Biochemist: What surface of the target does this nanobody cover? The target is a YqcC-like domain-containing protein from Vibrio: MSRTLQLHCVLQQLEAELRRCQLWQSQPPSAQALSSQEPFAIDTLAPHEWLQWVFMPRMLALIEAEAPLPRGFALTPYFEEVWKDTPSHQPLLVLVMDIDRVCA

The starting nanobody is: EVQLVESGGRLVRTGGSLRLSCAASGFLFSAYDMGWFRQAPGKEREVVAAISWDGSGTWHADFVKGRFTISRDNAKNTVYLQMNSLKPEDTAVYYCAAAFVGPQRPEGYYEYWGQGTQVTVSS

Structure prediction before any mutation:
């Protein structure tokens, strides 16, 4: 299975898990919140909001365009820290780690 | 092959203006945050300005605020740095860089880098 297909599969699992945790939103954040220049939009978005509204759409755009996958990032350090005391989010952290592994 | 090619750097007098361009190819430019960095001889490379992938958010370092403006044209795969009211301390090699995820300010999050263009500001 290609890295692109693996990544798409992980993103589908990530959406399913966000929905299961009742974190998937039907309405986007404001345009102002989405324009943050801080790491992971930490000043305007919750971690799960950044995944749904910033990371996943940008990655899906790469997949649709058949563009090279980026390899210069790591999600795990941030999500591991922000969810370290939130056991219900550990399945999400596993999927975040899978994304880093596929994109390594 | 990913390429970022800066252009527009030259010698200008104090108080002058200059526009830098960075042409991108080999990756989906519209999915990447872009930044301008500079490095003077013997100094650490420092972020000058950053712009989000869709152009909706910009950030400028305090030492250039009000003088420099970052912008991008996703249809042309190009990011710009308009530099006004130039000072001798702006003398540096200017680099453009692209980041997919992470802060637009720390250089460690930028995956792709250009070769740089020299800006020299004389008194």
């Amino acid at each position: 299975m290609s890295r692109t297909l693996q990544l798409h599969c992980v993103l589908q699992q990530l959406e399913a898990e966000l929905r299961r945790c009742q974190l998937w939103q039907s309405q986007p954040p404001s345009a102002q919140a989405l324009s943050s220049q801080e790491p992971f939009a930490i000043d305007t978005l919750a971690p799960h909001e950044w995944l749904q509204w910033v990371f996943m759409p940008r990655m899906l755009a790469l997949i649709e365009a058949e563009a090279p996958l980026p390899r210069g990032f790591a999600l795990t350090p941030y999500f591991e820290e922000v969810w370290k005391d939130t056991p219900s989010h550990q399945p999400l952290l596993v999927l975040v780690m899978d994304i880093d592994r596929v994109c390594a | 092959e990913v390429q970022l090619v800066e252009s527009g750097g030259r010698l200008v007098r104090t108080g002058g203006s200059l526009r830098l361009s960075c042409a991108a190819s080999g990756f989906l430019f519209s999915a990447y945050d872009m930044g301008w960095f500079r490095q003077a001889p013997g100094k650490e490379r420092e972020v000058v300005a950053a712009i989000s992938w869709d152009g909706s958010g910009t950030w400028h370092a305090d030492f250039v605020k009000g003088r420099f403006t970052i912008s991008r044209d996703n249809a042309k795969n190009t990011v710009y740095l308009q530099m006004n009211s130039l000072k001798p301390e702006d003398t540096a090699v200017y680099y453009c860089a692209a980041a997919f995820v992470g802060p637009q300010r720390p250089e460690g999050y930028y995956e792709y880098w250009g070769q740089g263009t020299q800006v020299t500001v004389s008194s």

Structural biologist: It covers a largely hydrophobic helical patch and the flanking loops, with target Arg58 prominent among the contacts. Numbering is sequential along each chain, with no antibody scheme. All structures and outcomes here are predictions, with no experimental measurements behind them.

Biochemist: The first mutant changes binder leucine 28 to histidine and phenylalanine 100 to arginine. Leu28, in CDR1, touches target Ala61 and Leu62. Phe100, in CDR3, nestles among target Phe55, Arg58, Met59, Leu62 and Pro70. Is complex formation favoured or disfavoured?

Structural biologist: Strongly disfavoured in the prediction. No reliable pose emerges, but polar side chains probably suit these greasy sites poorly.

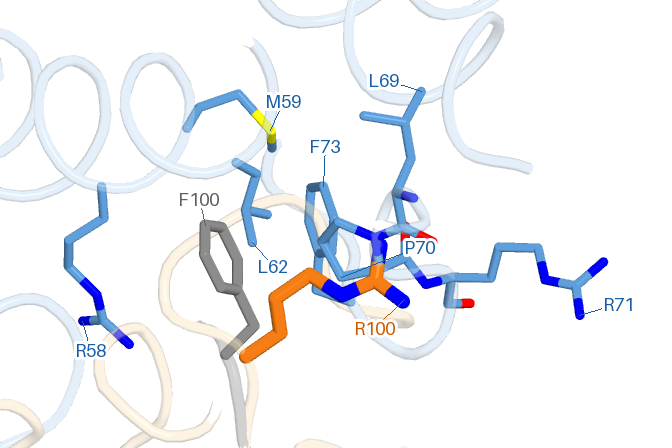
Phenylalanine 100 to arginine, overlaid on the earlier pose near target Met59 and Pro70, with the old side chain gray, the new orange and target residues blue. Here and below, any dashes link polar atoms that lie close in one sampled model; the text goes by what most predictions agree on, which may be fewer bonds.

Biochemist: Binder Asp33 forms a salt bridge with target Arg58, and Trp59 rests on target Gln37. Is aspartate 33 to glutamine, with tryptophan 59 to glutamine, predicted to bind better?

Structural biologist: No, predicted worse. The pose is uncertain, and losing either the charge or the ring could be responsible.

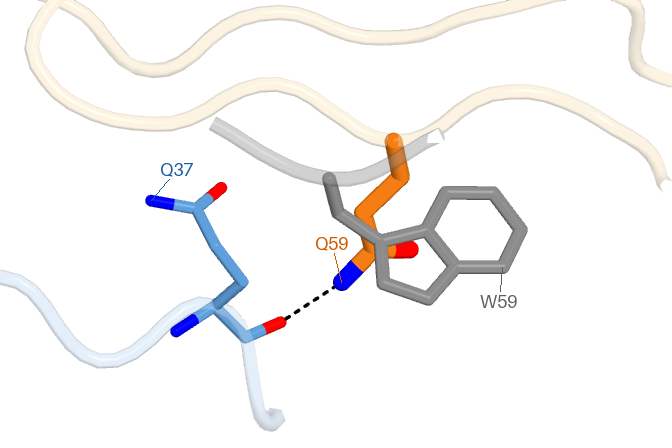
Tryptophan 59 to glutamine, beside target Gln37.

Biochemist: Is it true that tryptophan 59 to glutamine alone, removing that ring from target Gln37, leaves binding unaffected?

Structural biologist: No, predicted binding drops. There is again no dependable pose, but this isolates Trp59, whose broad ring probably supports the contact.

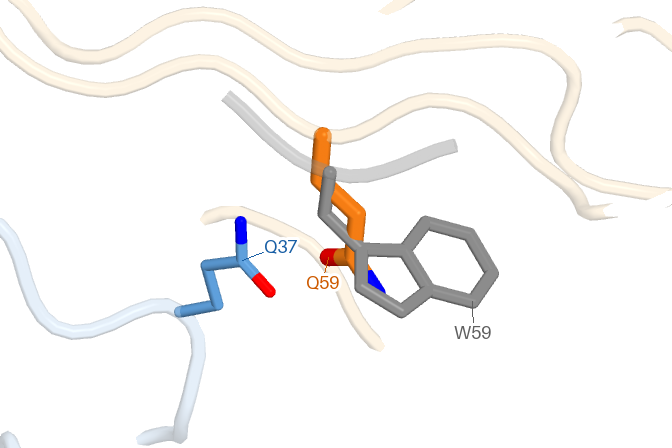
Tryptophan 59 to glutamine alone, with target Gln37.

Biochemist: Binder Ala31 touches target Leu62 and hydrogen-bonds through its backbone to target Arg58, while Glu111 bonds to target Arg71's backbone. Do alanine 31 to valine and glutamate 111 to glutamine make the association less stable?

Structural biologist: Yes, it is computed to be less stable. Without a trustworthy pose, crowding or lost charge attraction are only guesses.

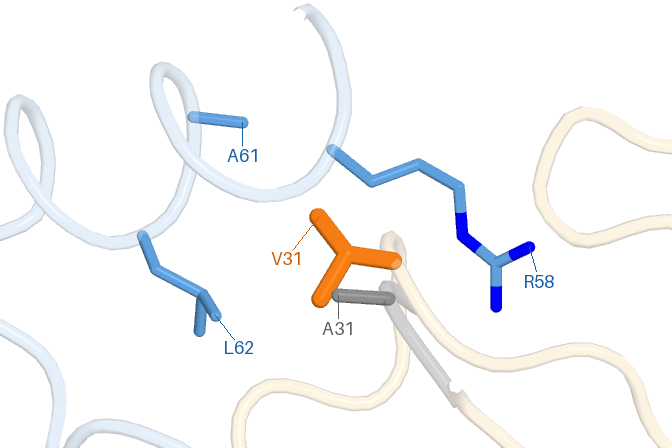
Alanine 31 to valine, near target Arg58 and Leu62.

Biochemist: In CDR2, Asp54 has no steady contact and Ser56 grazes target Leu34 and Ser35. Do aspartate 54 to asparagine and serine 56 to leucine favour or disfavour the complex?

Structural biologist: They are predicted to favour it strongly, and this becomes the running best. Leu56 lies against target Ala31 and Ser35, while Asn54 just brushes target Leu34. Added nonpolar packing may help, though so might removing the charge.

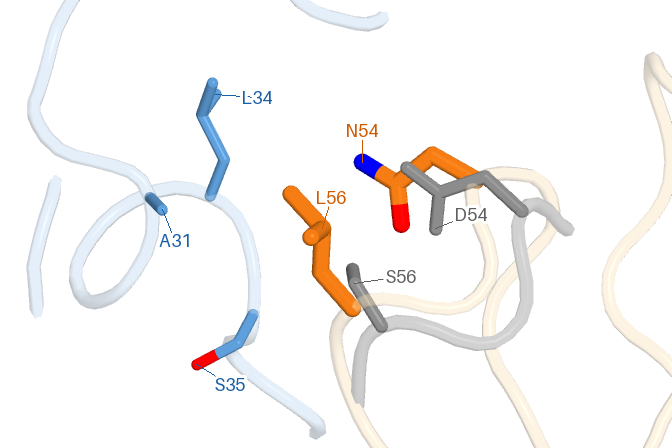
Serine 56 to leucine and aspartate 54 to asparagine, by target Ala31, Leu34 and Ser35.

Biochemist: Binder Trp53 leans on target Arg58, and Pro106 has no lasting partner. Should tryptophan 53 to tyrosine with proline 106 to lysine give a better binder?

Structural biologist: Yes, predicted better, and both carry forward. Tyr53 touches target Val54 as well as Arg58, while Lys106 makes no steady contact. The smaller ring may fit better, but an indirect effect of the lysine remains possible.

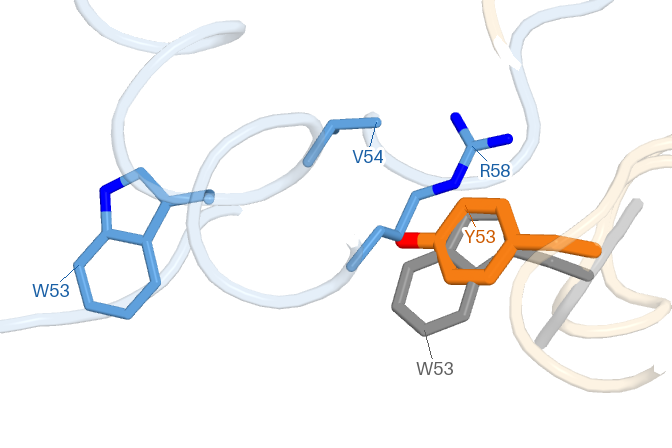
Binder tryptophan 53 to tyrosine, near the target's Trp53, Val54 and Arg58.

Biochemist: Would phenylalanine 100 to valine, in that hydrophobic pocket beside target Arg58, leave binding unaffected?

Structural biologist: No, modelled binding drops sharply. Valine keeps the backbone hydrogen bond to target Arg58 but packs against only Met59 and Pro70, probably underfilling the pocket.

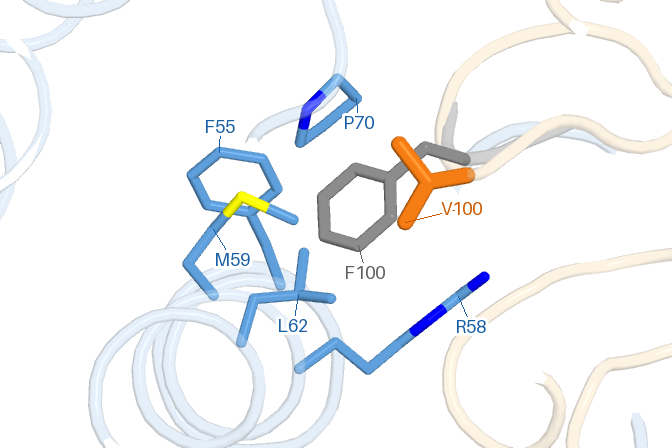
Phenylalanine 100 to valine, among target Phe55, Met59 and Pro70.

Biochemist: Binder Leu56 now touches target Ser35, and Phe100 occupies its pocket. Do leucine 56 to proline and phenylalanine 100 to tyrosine destabilise the association?

Structural biologist: Yes, predicted stability falls greatly, and no pose is convincing. Proline may distort CDR2, or the pocket may not accommodate a hydroxyl.

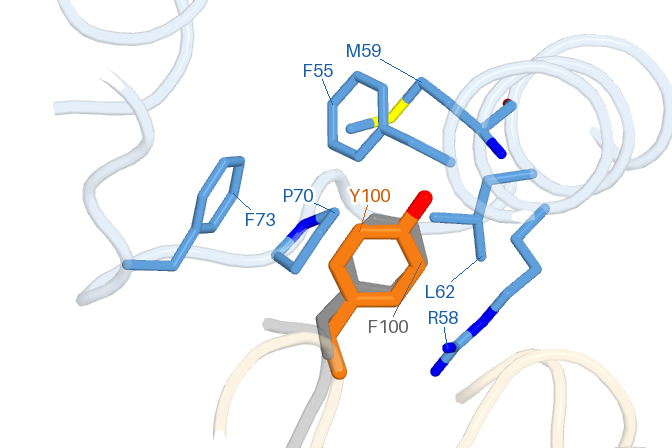
Phenylalanine 100 to tyrosine, among target Phe55, Met59 and Phe73.

Biochemist: Binder Gly26 skims target Pro68, and binder Ala31 meets target Arg58 and Leu62. Is complex formation favoured or disfavoured by glycine 26 to asparagine with alanine 31 to phenylalanine?

Structural biologist: Heavily disfavoured, as modelled. Asn26 still only skims, and Phe31 adds target Ala61, but binder Tyr53 and Val101 lose target Val54 and Phe40 respectively. The bulky ring may shift the nanobody.

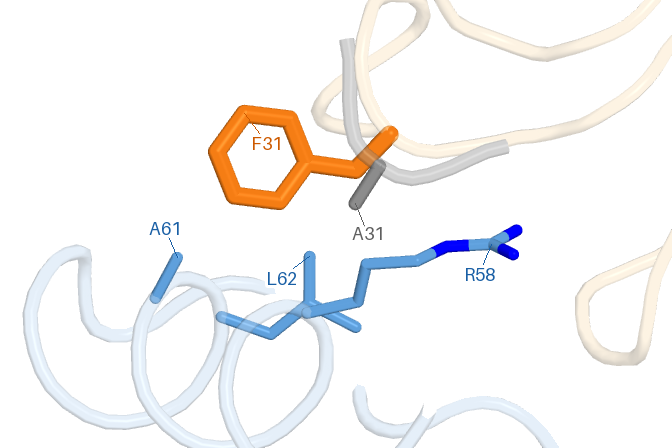
Alanine 31 to phenylalanine, against target Arg58, Ala61 and Leu62.

Biochemist: Binder Leu28 covers target Ala61, Leu62 and Ala65, beside Phe100's pocket. Is leucine 28 to aspartate with phenylalanine 100 to asparagine expected to bind better?

Structural biologist: No, predicted far worse. The placement is unresolved, but both substitutions plausibly sacrifice hydrophobic burial.

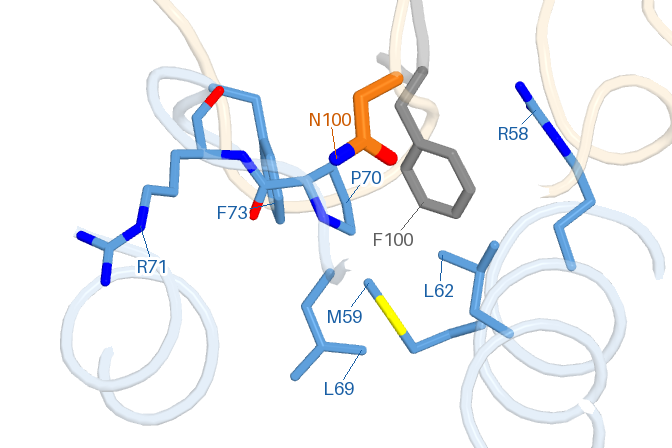
Phenylalanine 100 to asparagine, overlaid on the earlier pose near target Met59, Leu62 and Pro70.

Biochemist: Binder Tyr53 meets target Val54 and Arg58, and Val101 sits among target Phe40, Trp50, Phe55, Phe73 and Leu75. Is binding unaffected by tyrosine 53 to phenylalanine with valine 101 to isoleucine?

Structural biologist: No, computed binding falls steeply. Phe53 loses target Val54, and Ile101 loses target Leu75. These small contact changes don't explain so large a drop.

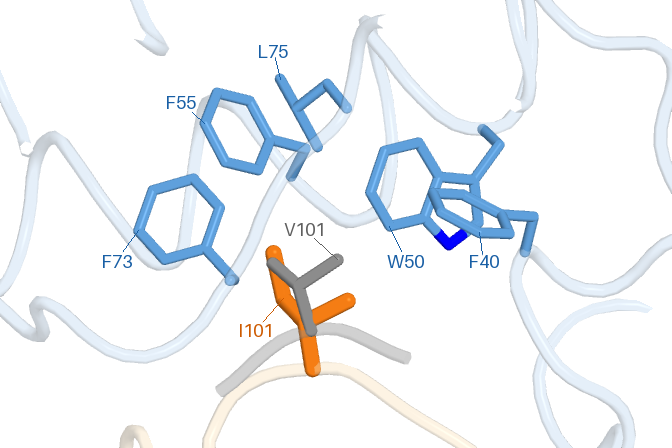
Valine 101 to isoleucine, among target Phe40, Trp50, Phe55 and Phe73.

Biochemist: Binder Tyr32 only grazes target Arg58, Leu62 and Pro68 through Pro70. Does tyrosine 32 to tryptophan make the association less stable?

Structural biologist: No, it is predicted to be more stable, giving a new running best. Trp32 settles on target Pro70, and binder Phe27 gains target Pro68. The larger ring probably closes a gap against this loop.

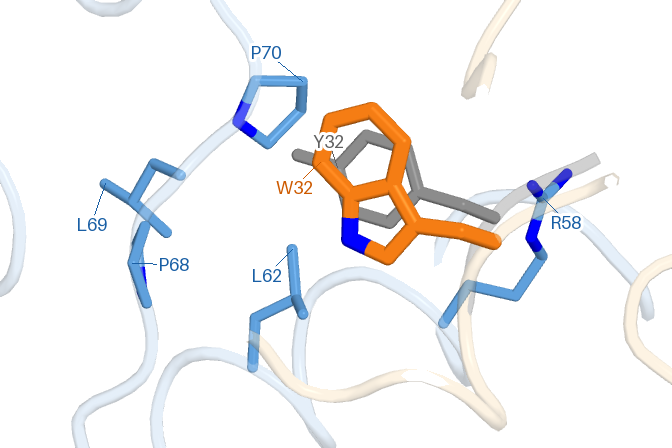
Tyrosine 32 to tryptophan, near target Pro68 and Pro70.

Biochemist: Does phenylalanine 100 to serine, taking the ring from between target Phe55, Met59 and Leu62, favour or disfavour the complex?

Structural biologist: The prediction strongly disfavours it. Serine retains the backbone bond to target Arg58 and touches Pro70, which suggests that this bond cannot compensate for an emptied pocket.

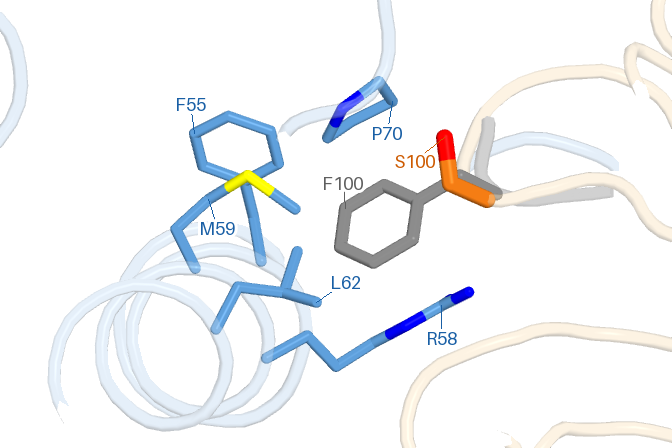
Phenylalanine 100 to serine, with target Phe55, Arg58 and Pro70.

Biochemist: Binder Leu56 now spans target Ala31, Leu34 and Ser35, and Gly57's backbone bonds to target Gln37. Is leucine 56 to tyrosine with glycine 57 to asparagine the better predicted binder?

Structural biologist: No, predicted worse. Asn57 hydrogen-bonds to target Gln32 and Ser35, but Tyr56 keeps only target Ala31. The new polar contacts may not repay the lost leucine packing.

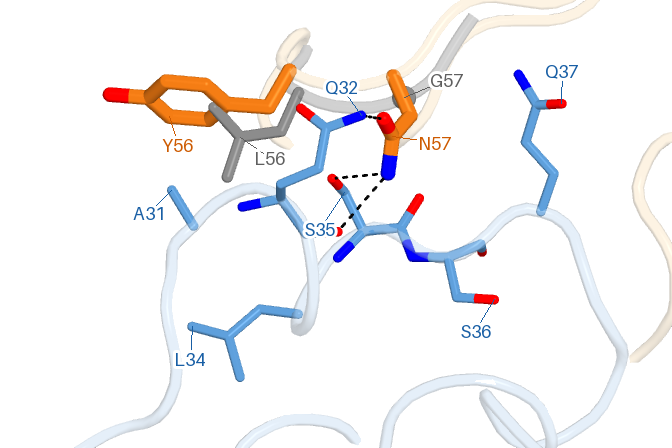
Glycine 57 to asparagine and leucine 56 to tyrosine, by target Ala31, Gln32 and Ser35.

Biochemist: Binder Tyr53 lies on target Arg58, and Pro103 on target Pro39. Would tyrosine 53 to glutamate with proline 103 to valine leave binding unchanged?

Structural biologist: No, expected binding drops greatly. Glu53 forms a salt bridge with target Arg58, but binder Ala31 loses its bond to that arginine, and Val103 makes only glancing contacts. Disturbing the arginine or loosening CDR3 could outweigh the new charge pair.

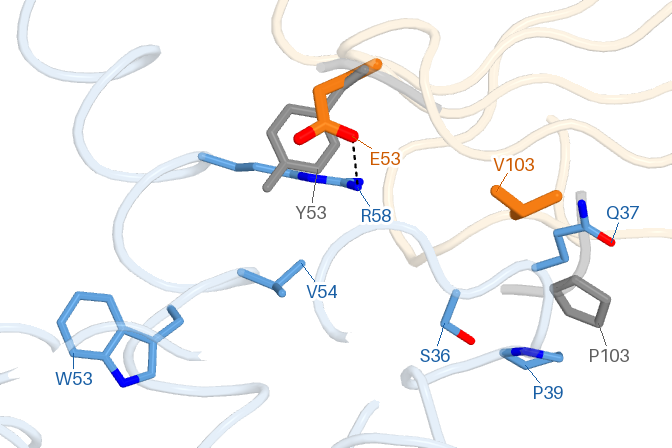
Tyrosine 53 to glutamate and proline 103 to valine, near target Arg58 and Pro39.

Biochemist: Binder Val101 touches target Phe40, Phe55 and Phe73, with Pro103 still on target Pro39. Do valine 101 to threonine and proline 103 to leucine destabilise the association?

Structural biologist: Yes, it is modelled as less stable. Thr101 gains a backbone bond with target Phe40 but loses Phe55, and Leu103 moves to target Gln37. A hydroxyl among aromatics, or the lost proline rigidity, may be costly.

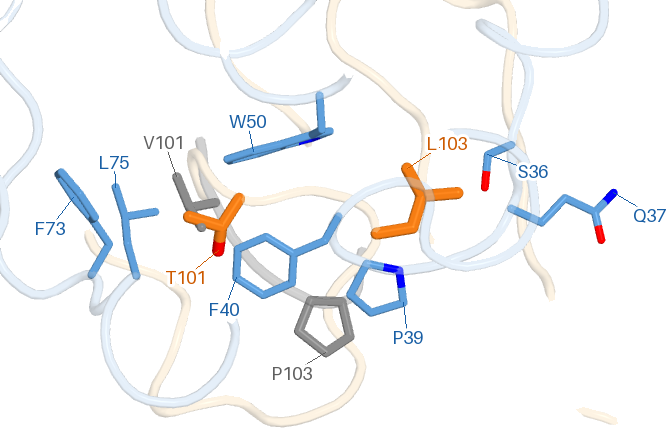
Valine 101 to threonine and proline 103 to leucine, near target Gln37, Pro39 and Phe40.

Biochemist: Which design is best overall?

Structural biologist: The one carrying Trp32, Tyr53, Asn54, Leu56 and Lys106. It has a confidently modelled interface and is predicted to bind far better than the start: EVQLVESGGRLVRTGGSLRLSCAASGFLFSAWDMGWFRQAPGKEREVVAAISYNGLGTWHADFVKGRFTISRDNAKNTVYLQMNSLKPEDTAVYYCAAAFVGPQRKEGYYEYWGQGTQVTVSS

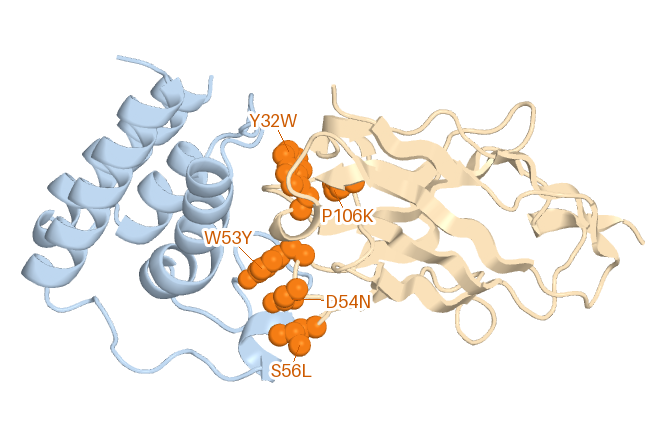
The final complex, target pale blue and binder pale orange, with substituted side chains as orange spheres.

Biochemist: So what does this target want from a binder?

Structural biologist: The predictions favour a hydrophobic CDR3 anchor, with Phe100 filling its pocket, compact Val101 among the aromatics and Pro103 on target Pro39. Binder Ala31, Asp33 and Tyr53 surround target Arg58. At the edges, they favour tryptophans at binder positions 32 and 59, each supported by a single substitution, and, less certainly, leucines at 28 and 56.

They disfavour shrinking Phe100 most clearly. Paired substitutions also caution against polar groups at binder positions 28, 100 and 101, extra bulk at 31 and 101, and replacing Pro103. New hydrogen bonds or salt bridges are not predicted to compensate here when existing packing is lost.